User: Here are a target and an antibody Fv.

Target, a GIY-YIG domain-containing protein from the Patescibacteria group: MYYVYIIKLSNNLLYTGRSDNLTRRMLEHNRGKVKATKNYRPIKLIYYEAFCVKLDTIRREKYLKTTQGKRMIKLMLKESIK

Starting Fv: VH: DVQLQESGPSLVKPSQTLSLTCSVTGDSIRFNFWSWIRKFPGNRLEYMGYVLLNGQTKYNPSLKSRISITRDTSKNQYYLDLNSVTTEDTATYYCANLLTDYWGQGTLVTVSA VL: DIVLTQSPATLSVTPGNSVSLSCRASQSVEDYLHWYQQKSHESPRLLIKFANERASGIPSRFSGSGSGTDFTLSINSVETEDFGMYFCQQLNLFPWTFGGGTKLEIK

Predicted complex (target, then binder):
């Protein structure tokens, strides 16, 4: 399985990423191994999607990082990001 | 402060189901992943499994069909059920969050006739 | 499953001396290796995360080294409060197995 995930950072901003090992990726974020998030720890895993095919995961992550995708995330996760 | 606290019976008879509760304060079990770990007599530790934010689980293959980890987000509690126990399941059981490094204080469960 | 072999099983030391504890993995765990201390009737206390990073509040006399399959926990100038059990845990490949432990005791 391949995952697209959304984490809430300590500054209350969101980060979208993908991984084939979700729990390991969360550990990497909290150890400061991910440059984009290392200064905003601890992180909180608030959402993920699972795909059987890696290419679908790549396409989904790319969309979620667009202006339209970020707008959808804000509506979809309205209560999770409070 | 985040706190995890195990509760449940200290004695279970062979062939019954061992059921434990982890009560969490200071953090929400709706997010992240949450673990059960046990320590046998003789100081052997075993990672049992976890439950993810959406209720999806992953279990140690050694426990296969005997283990169930569930949760009640309205009570901020998650649970361990271990079916068909034997005396070899006698252990101290811990709930833990390995992402944030919080552990409960542990509860000893003895499986005895 | 990845097997973690800790040695020695028991280590006797006079306070003030230094010790090294070994954890060897049956296959590479990269640097996904934690060290815990556990005293009687307590939960495990994380000492070292990811092979060499001290956890918050852990004294500098504790240090970790290694990667891949061979790991070492070093305790410089052992204090009386350091006696107890020490466990390694790998988090590279599920299930996240533990070593059998090393008992650190007063000589």
């Amino acid at each position: 399985m391949y995952y697209v995930y959304i984490i809430k950072l300590s500054n209350n901003l969101l980060y979208t990423g993908r991984s084939d090992n979700l729990t390991r990726r969360m550990l990497e974020h909290n150890r400061g191994k991910v440059k984009a998030t290392k200064n905003y720890r601890p992180i909180k895993l608030i959402y993920y999607e699972a795909f059987c095919v890696k290419l679908d995961t790549i396409r989904r992550e790319k969309y979620l990082k667009t202006t339209q995708g970020k707008r959808m995330i804000k509506l979809m996760l309205k209560e999770s990001i409070k | 402060d985040v706190q995890l606290q195990e509760s449940g019976p200290s004695l279970v008879k062979p062939s019954q189901t061992l059921s434990l509760t982890c009560s969490v304060t200071g953090d929400s079990i709706r997010f992240n992943f949450w673990s059960w770990i046990r320590k046998f007599p003789g100081n052997r530790l075993e990672y049992m499994g976890y439950v993810l934010l959406n209720g999806q689980t992953k279990y140690n293959p050694s426990l296969k069909s005997r283990i169930s980890i569930t949760r009640d987000t309205s009570k901020n509690q998650y649970y361990l059920d271990l079916n068909s126990v034997t005396t070899e399941d006698t252990a101290t059981y811990y709930c833990a969050n390995l992402l944030t490094d919080y552990w409960g204080q542990g509860t000893l469960v003895t499986v005895s006739a | 499953d990845i097997v973690l072999t800790q040695s020695p099983a028991t280590l006797s030391v006079t306070p003030g001396n230094s010790v090294s504890l070994s954890c060897r993995a049956s296959q590479s765990v990269e640097d996904y290796l934690h060290w815990y201390q556990q005293k009687s009737h307590e939960s495990p206390r994380l000492l070292i995360k990811f092979a060499n990073e001290r956890a918050s509040g852990i004294p500098s006399r504790f240090s970790g080294s290694g990667s891949g399959t061979d790991f070492t926990l070093s305790i410089n100038s052992v204090e009386t409060e350091d006696f107890g059990m020490y466990f390694c845990q790998q988090l590279n490949l599920f299930p996240w197995t533990f070593g059998g432990g090393t008992k650190l005791e007063i000589k």

Where do they meet?

Model: The site spans a target helix, including Thr23 through Arg31, and a strand, Lys44 through Tyr48. The heavy chain (HC) reaches both, while the light chain (LC) lies against the helix. Numbering is sequential along each chain, and residues without an HC or LC label are the target's. Every structure and change in binding here is predicted, not measured.

User: Take the starting design as the reference. Does a variant with HC Phe31 to Lys, HC Asn32 to Gly, LC Glu30 to Lys and LC Asp31 to Glu retain, exceed or fall short of its binding?

Model: It is predicted to fall far short, with no reliable pose. In the reference, HC Phe31 rests against Lys44, Ile46 and Ser80, HC Asn32 hydrogen-bonds to the Leu45 backbone, and the two LC acids pair with Arg24 and Arg31. The new lysines may meet repulsion, but no single substitution can be blamed.

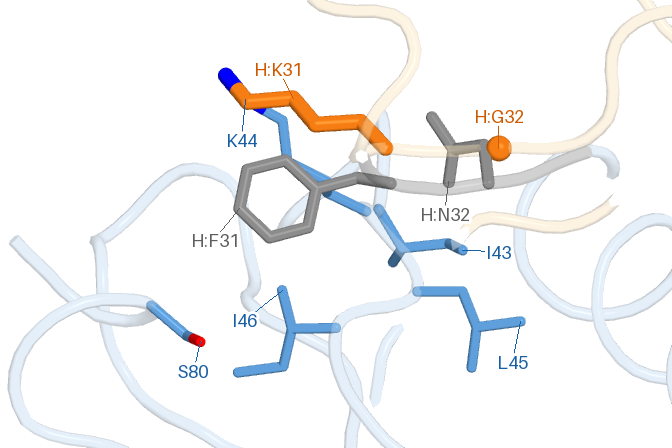
HC Phe31 to Lys and HC Asn32 to Gly, overlaid on the reference near Lys44, Leu45 and Ile46, with old side chains gray, new ones orange and target residues blue. Each close-up shows one of several predicted models, with close polar atoms joined by dashes; some don't hold up in repeat predictions, and the text doesn't count them.

User: Are HC Phe31 to Tyr, HC Phe33 to Ser, LC Glu30 to Met and LC Tyr32 to Trp together favourable or unfavourable?

Model: Strongly unfavourable in the prediction, and the placement becomes uncertain. Serine removes the ring that meets Thr23, methionine cannot form the salt bridge to Arg24, and tryptophan lacks the hydroxyl that LC Tyr32 offers Glu28. Any of these could contribute.

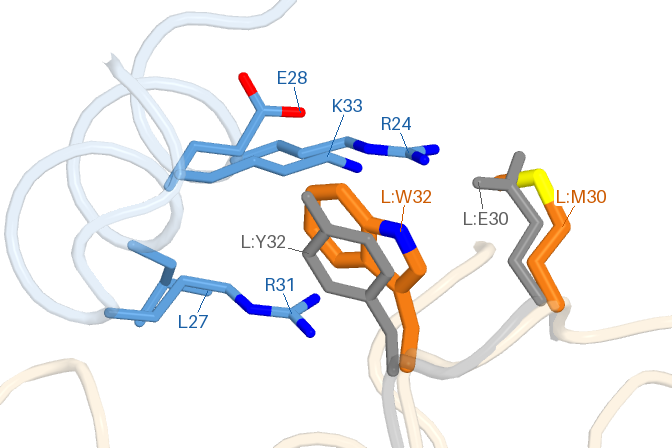
LC Tyr32 to Trp and LC Glu30 to Met, overlaid on the reference near Arg24 and Glu28.

User: Evaluate HC Asn32 to Glu: better binder, worse or equivalent?

Model: A far worse predicted binder, without a dependable pose. The asparagine, in CDR-H1, lies against Lys44 and bonds to the Leu45 backbone through both its main chain and its side chain. Glutamate is longer and cannot donate a side-chain hydrogen bond, which probably spoils that fit despite the nearby lysine.

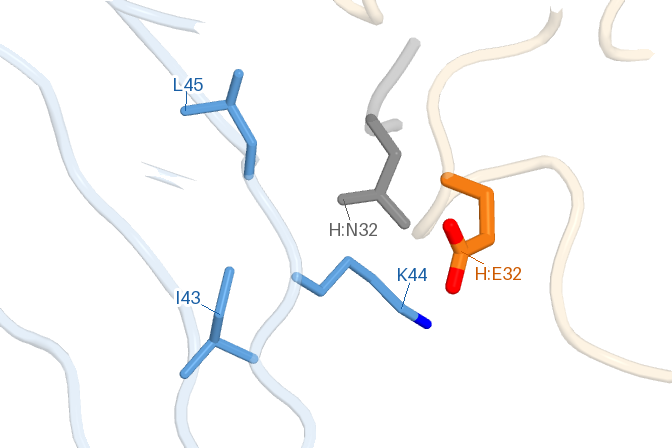
HC Asn32 to Glu, overlaid on the reference near Lys44 and Leu45.

User: How does LC His34 to Gln measure up against the reference?

Model: It is expected to retain about the same binding. Neither side chain keeps a steady hold on the target, which fits a neutral result. The reference keeps histidine.

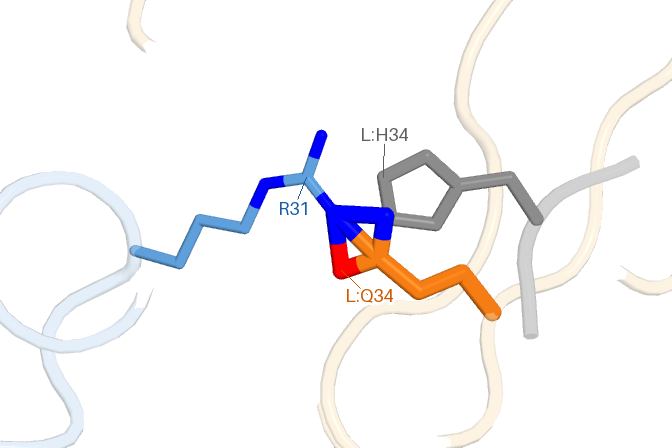
LC His34 to Gln, with target Arg31.

User: Do HC Leu53 to Arg and LC Tyr32 to Phe help or hurt?

Model: They are predicted to hurt badly, leaving the pose unresolved. HC Leu53, in CDR-H2, covers the strand from Leu45 to Tyr48, a largely hydrophobic surface that seems ill suited to a charge. Phenylalanine also gives up the hydrogen bond to Glu28, so the cause may be shared.

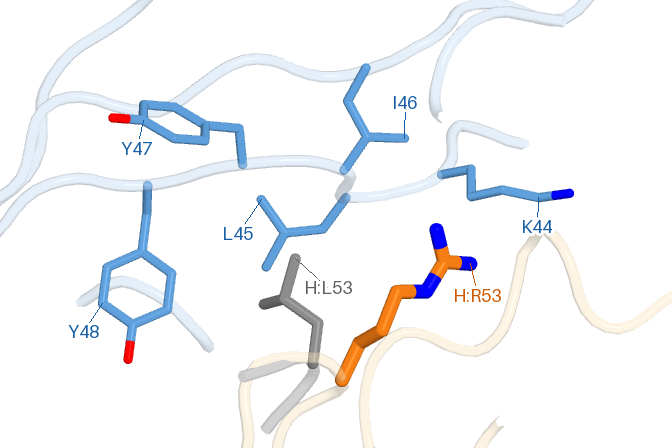
HC Leu53 to Arg, overlaid on the reference beside Leu45 through Tyr48.

User: Is the binder better, worse or equivalent with HC Phe33 to Ser, HC Leu99 to Arg, LC Asp31 to Thr and LC Tyr32 to Asp?

Model: Much worse, by prediction, with no trustworthy placement. HC Leu99, in CDR-H3, normally nestles against Met26, Leu27 and Asn30, where a charge may be costly. The variant also removes the rings contacting Thr23 and Arg24 and an acid paired with Arg31, disturbing much of the helix interface at once.

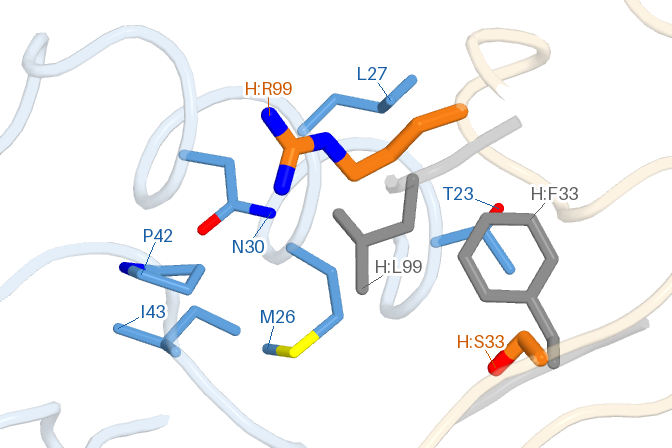
HC Leu99 to Arg and HC Phe33 to Ser, overlaid on the reference near Thr23, Met26, Leu27 and Asn30.

User: With HC Phe31 to Tyr, HC Leu53 to Lys, LC Asp31 to Ser and LC Leu91 to Tyr, where does binding stand?

Model: Far short of the reference in the model, which finds no convincing pose. Both HC substitutions make hydrophobic strand contacts more polar. Serine forfeits a salt bridge to Arg31, and tyrosine may be too bulky where LC Leu91 meets Leu27. Their effects cannot be separated.

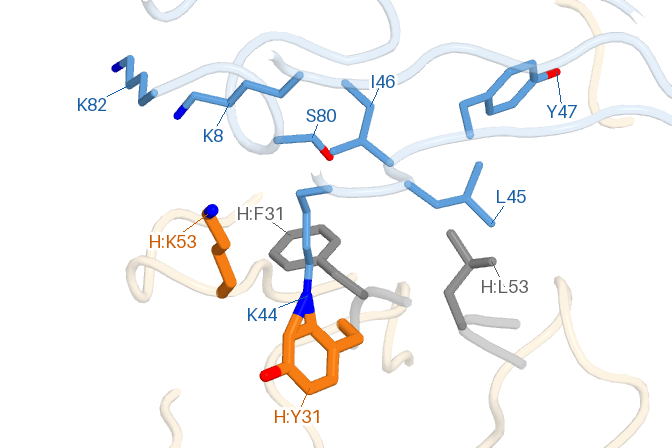
HC Phe31 to Tyr and HC Leu53 to Lys, with Lys44 through Tyr47 and Ser80.

User: Is pairing HC Leu52 to Ile with HC Leu98 to Asp favourable or unfavourable?

Model: The prediction is strongly unfavourable, and the pose is unreliable. HC Leu52 leans on Tyr48, while HC Leu98 only grazes Leu27. Such modest contacts do not explain so large a loss; altered branching or a poorly solvated acid might disturb the loops themselves.

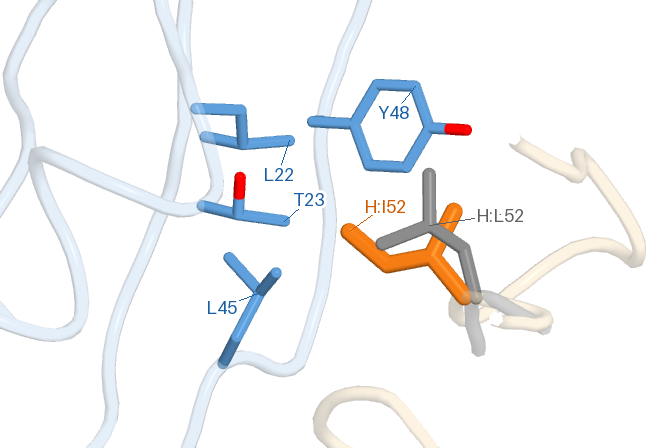
HC Leu52 to Ile, with Thr23, Leu45 and Tyr48.

User: Evaluate HC Asn54 to Asp: better, worse or equivalent?

Model: A better predicted binder, and it becomes the reference. Both side chains lie against Tyr48 and hydrogen-bond to it, but a carboxylate may accept the tyrosine's hydroxyl hydrogen more strongly. Elsewhere, LC Asn52 gains a hydrogen bond to Arg31.

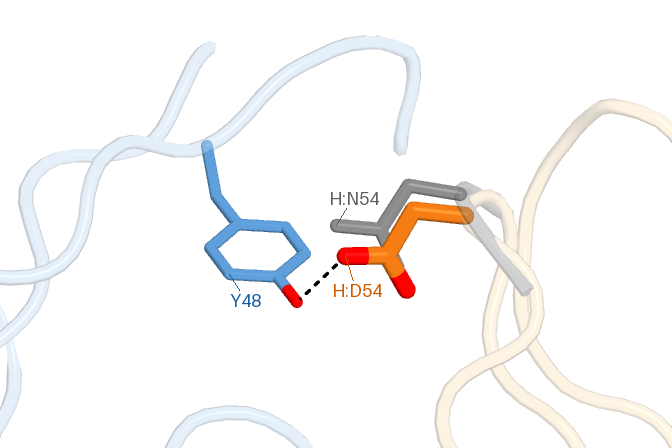
HC Asn54 to Asp, with target Tyr48.

User: Does combining HC Leu53 to Arg, LC Asp31 to Asn, LC Tyr32 to His and LC Glu53 to Asp retain, exceed or fall short of that?

Model: It falls short in the prediction. The arginine trades hydrophobic packing for a hydrogen bond to the Ile46 backbone, and HC Asp54 loses Tyr48. The salt bridges from LC Asp31 to Arg31 and Lys33 disappear, as does the one from LC Glu53 to Arg31. The histidine bonds to both Arg24 and Glu28, but this and other new contacts apparently do not compensate.

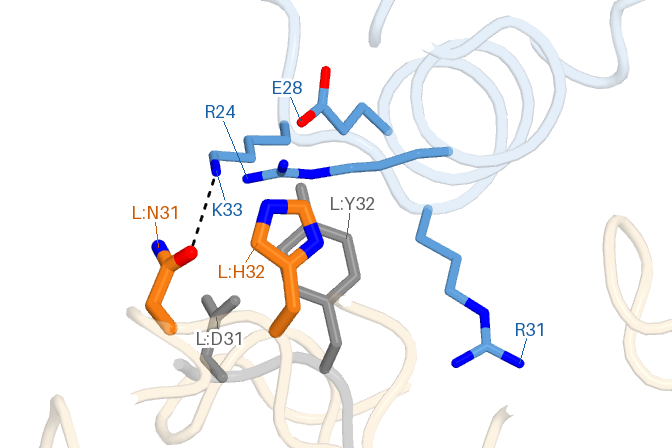
LC Tyr32 to His and LC Asp31 to Asn, with Arg24, Glu28, Arg31 and Lys33.

User: Do HC Tyr50 to Ala, HC Leu99 to Met, LC Phe50 to Val and LC Asn52 to Ser favour binding or disfavour it?

Model: They are predicted to disfavour it heavily. Alanine loses Thr23, and methionine keeps Met26 and the backbone bond to Asn30 but no longer covers Leu27. Valine also leaves Leu27, and serine drops the bond to Arg31, which loses its LC Glu53 partner too. Thinner packing along the helix is a plausible cause, although HC Phe33 picks up Leu27.

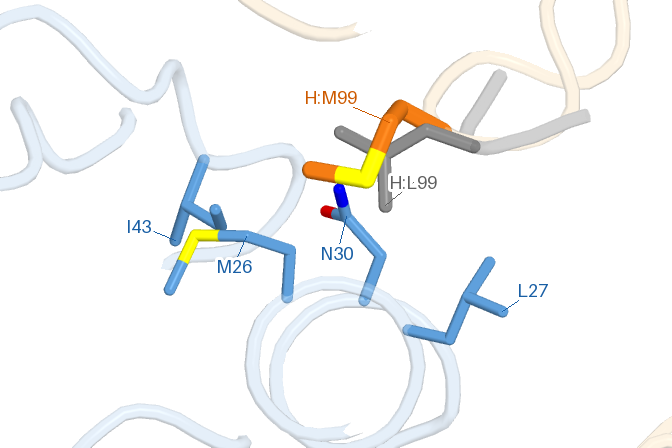
HC Leu99 to Met, with Met26, Leu27 and Asn30.

User: Do HC Asp27 to Ser, HC Phe31 to Tyr, HC Asn32 to Val and LC Leu91 to Tyr give a better, worse or equivalent binder?

Model: A far worse one, as modelled, with no settled pose. HC Asp27 forms a salt bridge with Lys44 in the reference, which serine cannot do, and valine has no side-chain donor for the Leu45 backbone. The two tyrosines add bulk at existing contacts, though neither is isolated here.

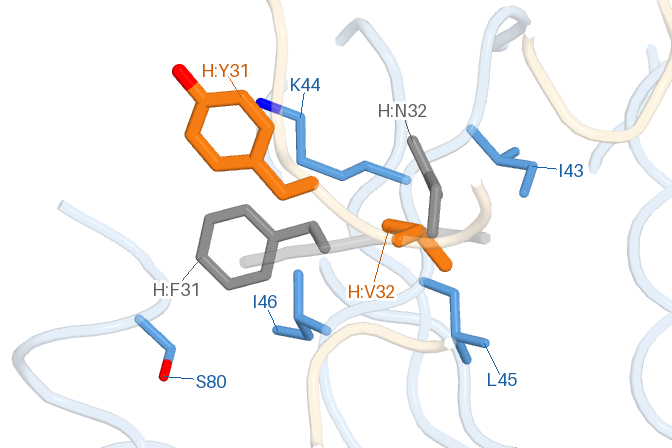
HC Phe31 to Tyr and HC Asn32 to Val, overlaid on the reference near Lys44, Leu45, Ile46 and Ser80.

User: Does HC Phe31 to Asn alone match, exceed or fall short of the reference?

Model: Its computed binding falls far short, and the pose becomes doubtful. A small amide replaces the ring that spans Lys44, Ile46 and Ser80. Since nothing else changes, that broad hydrophobic contact looks like an anchor.

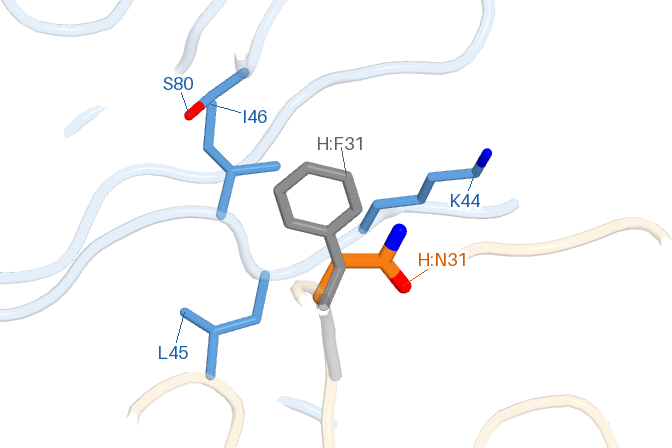
HC Phe31 to Asn, with Lys44, Ile46 and Ser80.

User: Are LC Tyr32 to Arg and LC His34 to Gln favourable or unfavourable?

Model: Strongly favourable in the prediction, so both enter the reference. The arginine, in CDR-L1, turns tyrosine's hydrogen bond with Glu28 into a salt bridge and still lies against Arg24, despite their like charges. LC Glu30 loses its bridge to Arg24, while LC Asn92 gains a backbone bond there, and HC Phe33 and LC Trp96 close onto Leu27. The glutamine still has no steady contact and was neutral alone, so the arginine probably drives the gain.

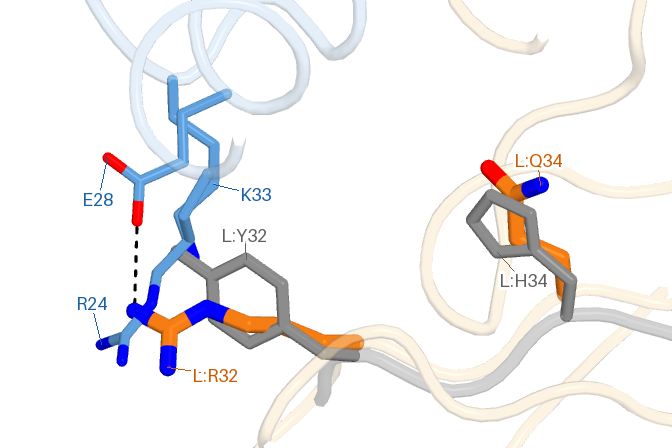
LC Tyr32 to Arg and LC His34 to Gln, with Arg24, Glu28 and Lys33.

User: Evaluate HC Leu53 to Ile with LC Phe50 to Leu: better, worse or equivalent?

Model: A worse predicted binder. Isoleucine contacts Tyr47 in place of Ile46, and the leucine gives up Leu27 and a backbone bond to Arg31. Arg31 also exchanges LC Asn52 and LC Glu53 for HC Leu98, HC Asp101 and LC Gln34. Either substitution could be responsible.

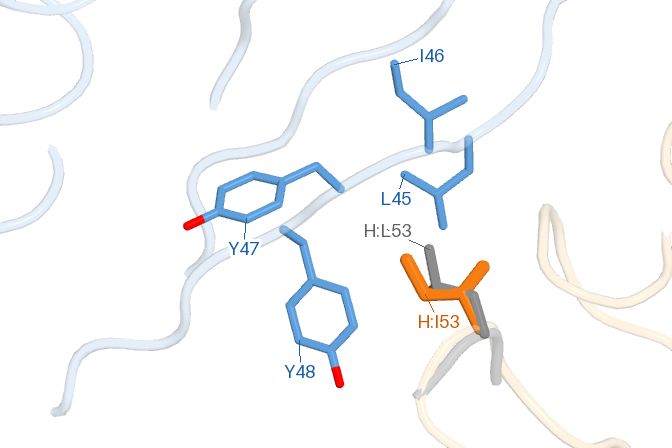
HC Leu53 to Ile, with Leu45 through Tyr48.

User: How does binding compare with HC Gln56 to Arg, LC Phe50 to Asn, LC Glu53 to Asp and LC Phe94 to Glu?

Model: It is predicted to exceed the reference, and all four carry forward. LC Glu94 hydrogen-bonds to Thr23, where phenylalanine had no steady contact. LC Asn50 leaves Leu27 but bonds to the Arg31 backbone. LC Asp53 loses the bridges to Arg31 and Arg41, and HC position 56 still only brushes Tyr48. Arg31 engages HC Leu98, HC Asp101 and LC Gln34, but it does so in the previous variant too, so that shift alone cannot explain the gain. The new hydrogen bonds may help, though none is isolated.

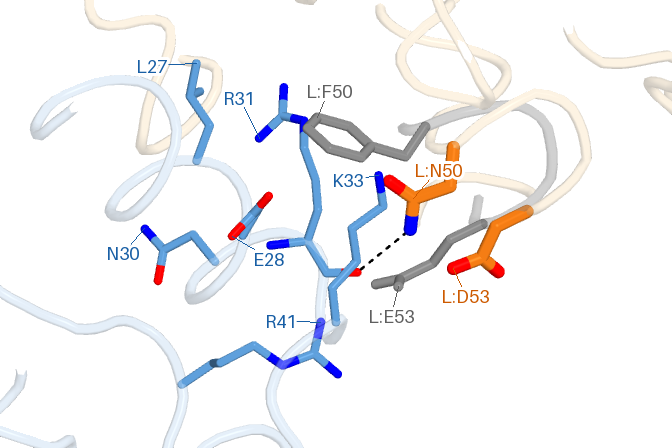
LC Phe50 to Asn and LC Glu53 to Asp, with Leu27, Arg31, Lys33 and Arg41.

User: Is LC Leu91 to Arg favourable or unfavourable?

Model: Unfavourable, the model predicts. This CDR-L3 position still touches Leu27, but now puts a positive charge beside Arg31, which loses its hydrogen bonds with HC Leu98 and LC Asn50. Repulsion probably unsettles that network.

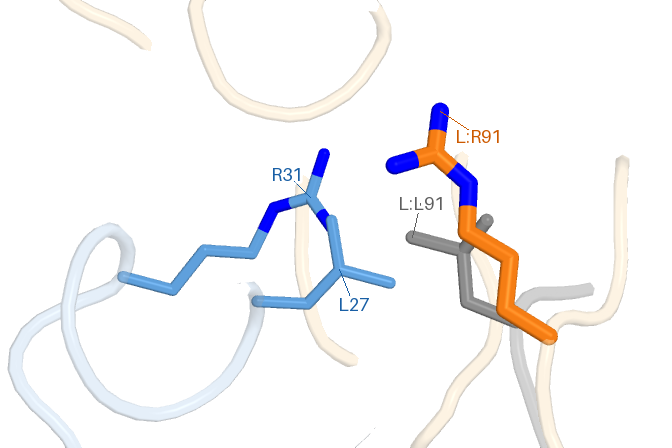
LC Leu91 to Arg, with Leu27 and Arg31.

User: And HC Leu53 to Val: better, worse or equivalent?

Model: Worse, by prediction. Valine touches the same Leu45, Ile46 and Tyr48, and HC Leu52 regains Tyr48, so the contacts do not explain the drop. Leucine may simply fill this surface best, consistent with every variant that replaces it faring worse.

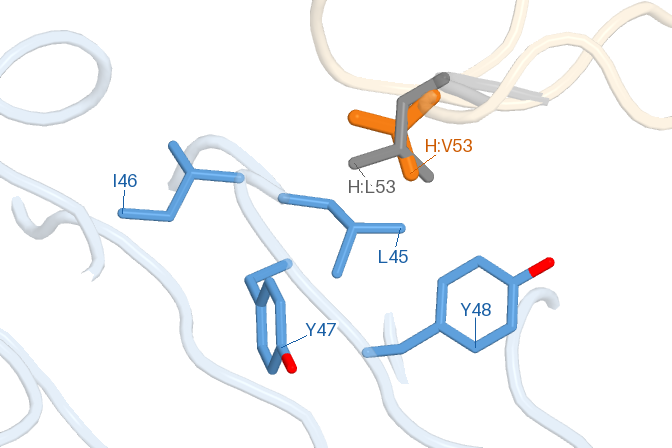
HC Leu53 to Val, with Leu45 through Tyr48.

User: Which design is best overall?

Model: The current reference, which has a confidently modelled interface and is predicted to bind far better than the start. It carries HC Asp54 and Arg56, with LC Arg32, Gln34, Asn50, Asp53 and Glu94.

Final Fv: VH: DVQLQESGPSLVKPSQTLSLTCSVTGDSIRFNFWSWIRKFPGNRLEYMGYVLLDGRTKYNPSLKSRISITRDTSKNQYYLDLNSVTTEDTATYYCANLLTDYWGQGTLVTVSA VL: DIVLTQSPATLSVTPGNSVSLSCRASQSVEDRLQWYQQKSHESPRLLIKNANDRASGIPSRFSGSGSGTDFTLSINSVETEDFGMYFCQQLNLEPWTFGGGTKLEIK

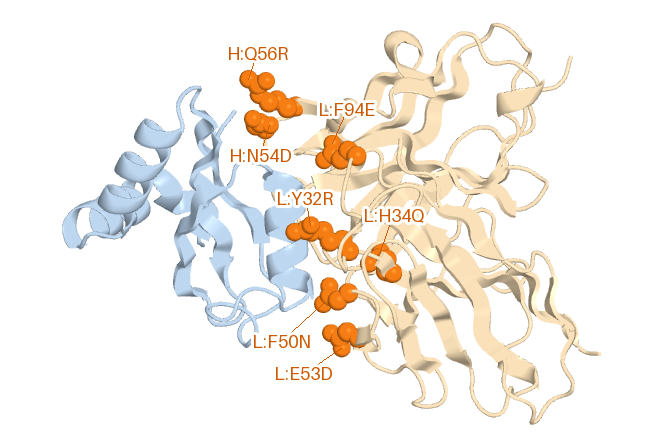
The final complex, with the target pale blue, the binder pale orange and side chains that differ from the start as orange spheres.

User: What does this target want from a binder?

Model: Along the strand, the predictions favour an aromatic ring at HC Phe31, a short amide at HC Asn32 for the Leu45 backbone, a full leucine at HC Leu53, and an acid at HC Asp54 for Tyr48. Each has support from a single substitution.

Along the helix, they favour hydrophobic cover of Thr23, Met26 and Leu27 by HC Phe33, HC Tyr50, HC Leu99, LC Leu91 and LC Trp96, although most of that evidence comes from combined changes. Around this patch, they favour a positive LC Arg32 facing Glu28, acidic or polar partners for Arg31 such as HC Asp101, LC Gln34 and LC Asn50, and possibly the acceptor that LC Glu94 offers Thr23.

They argue against shrinking the hydrophobic strand contacts or making them polar, replacing HC Asn32, and placing a positive charge at LC position 91 beside Arg31.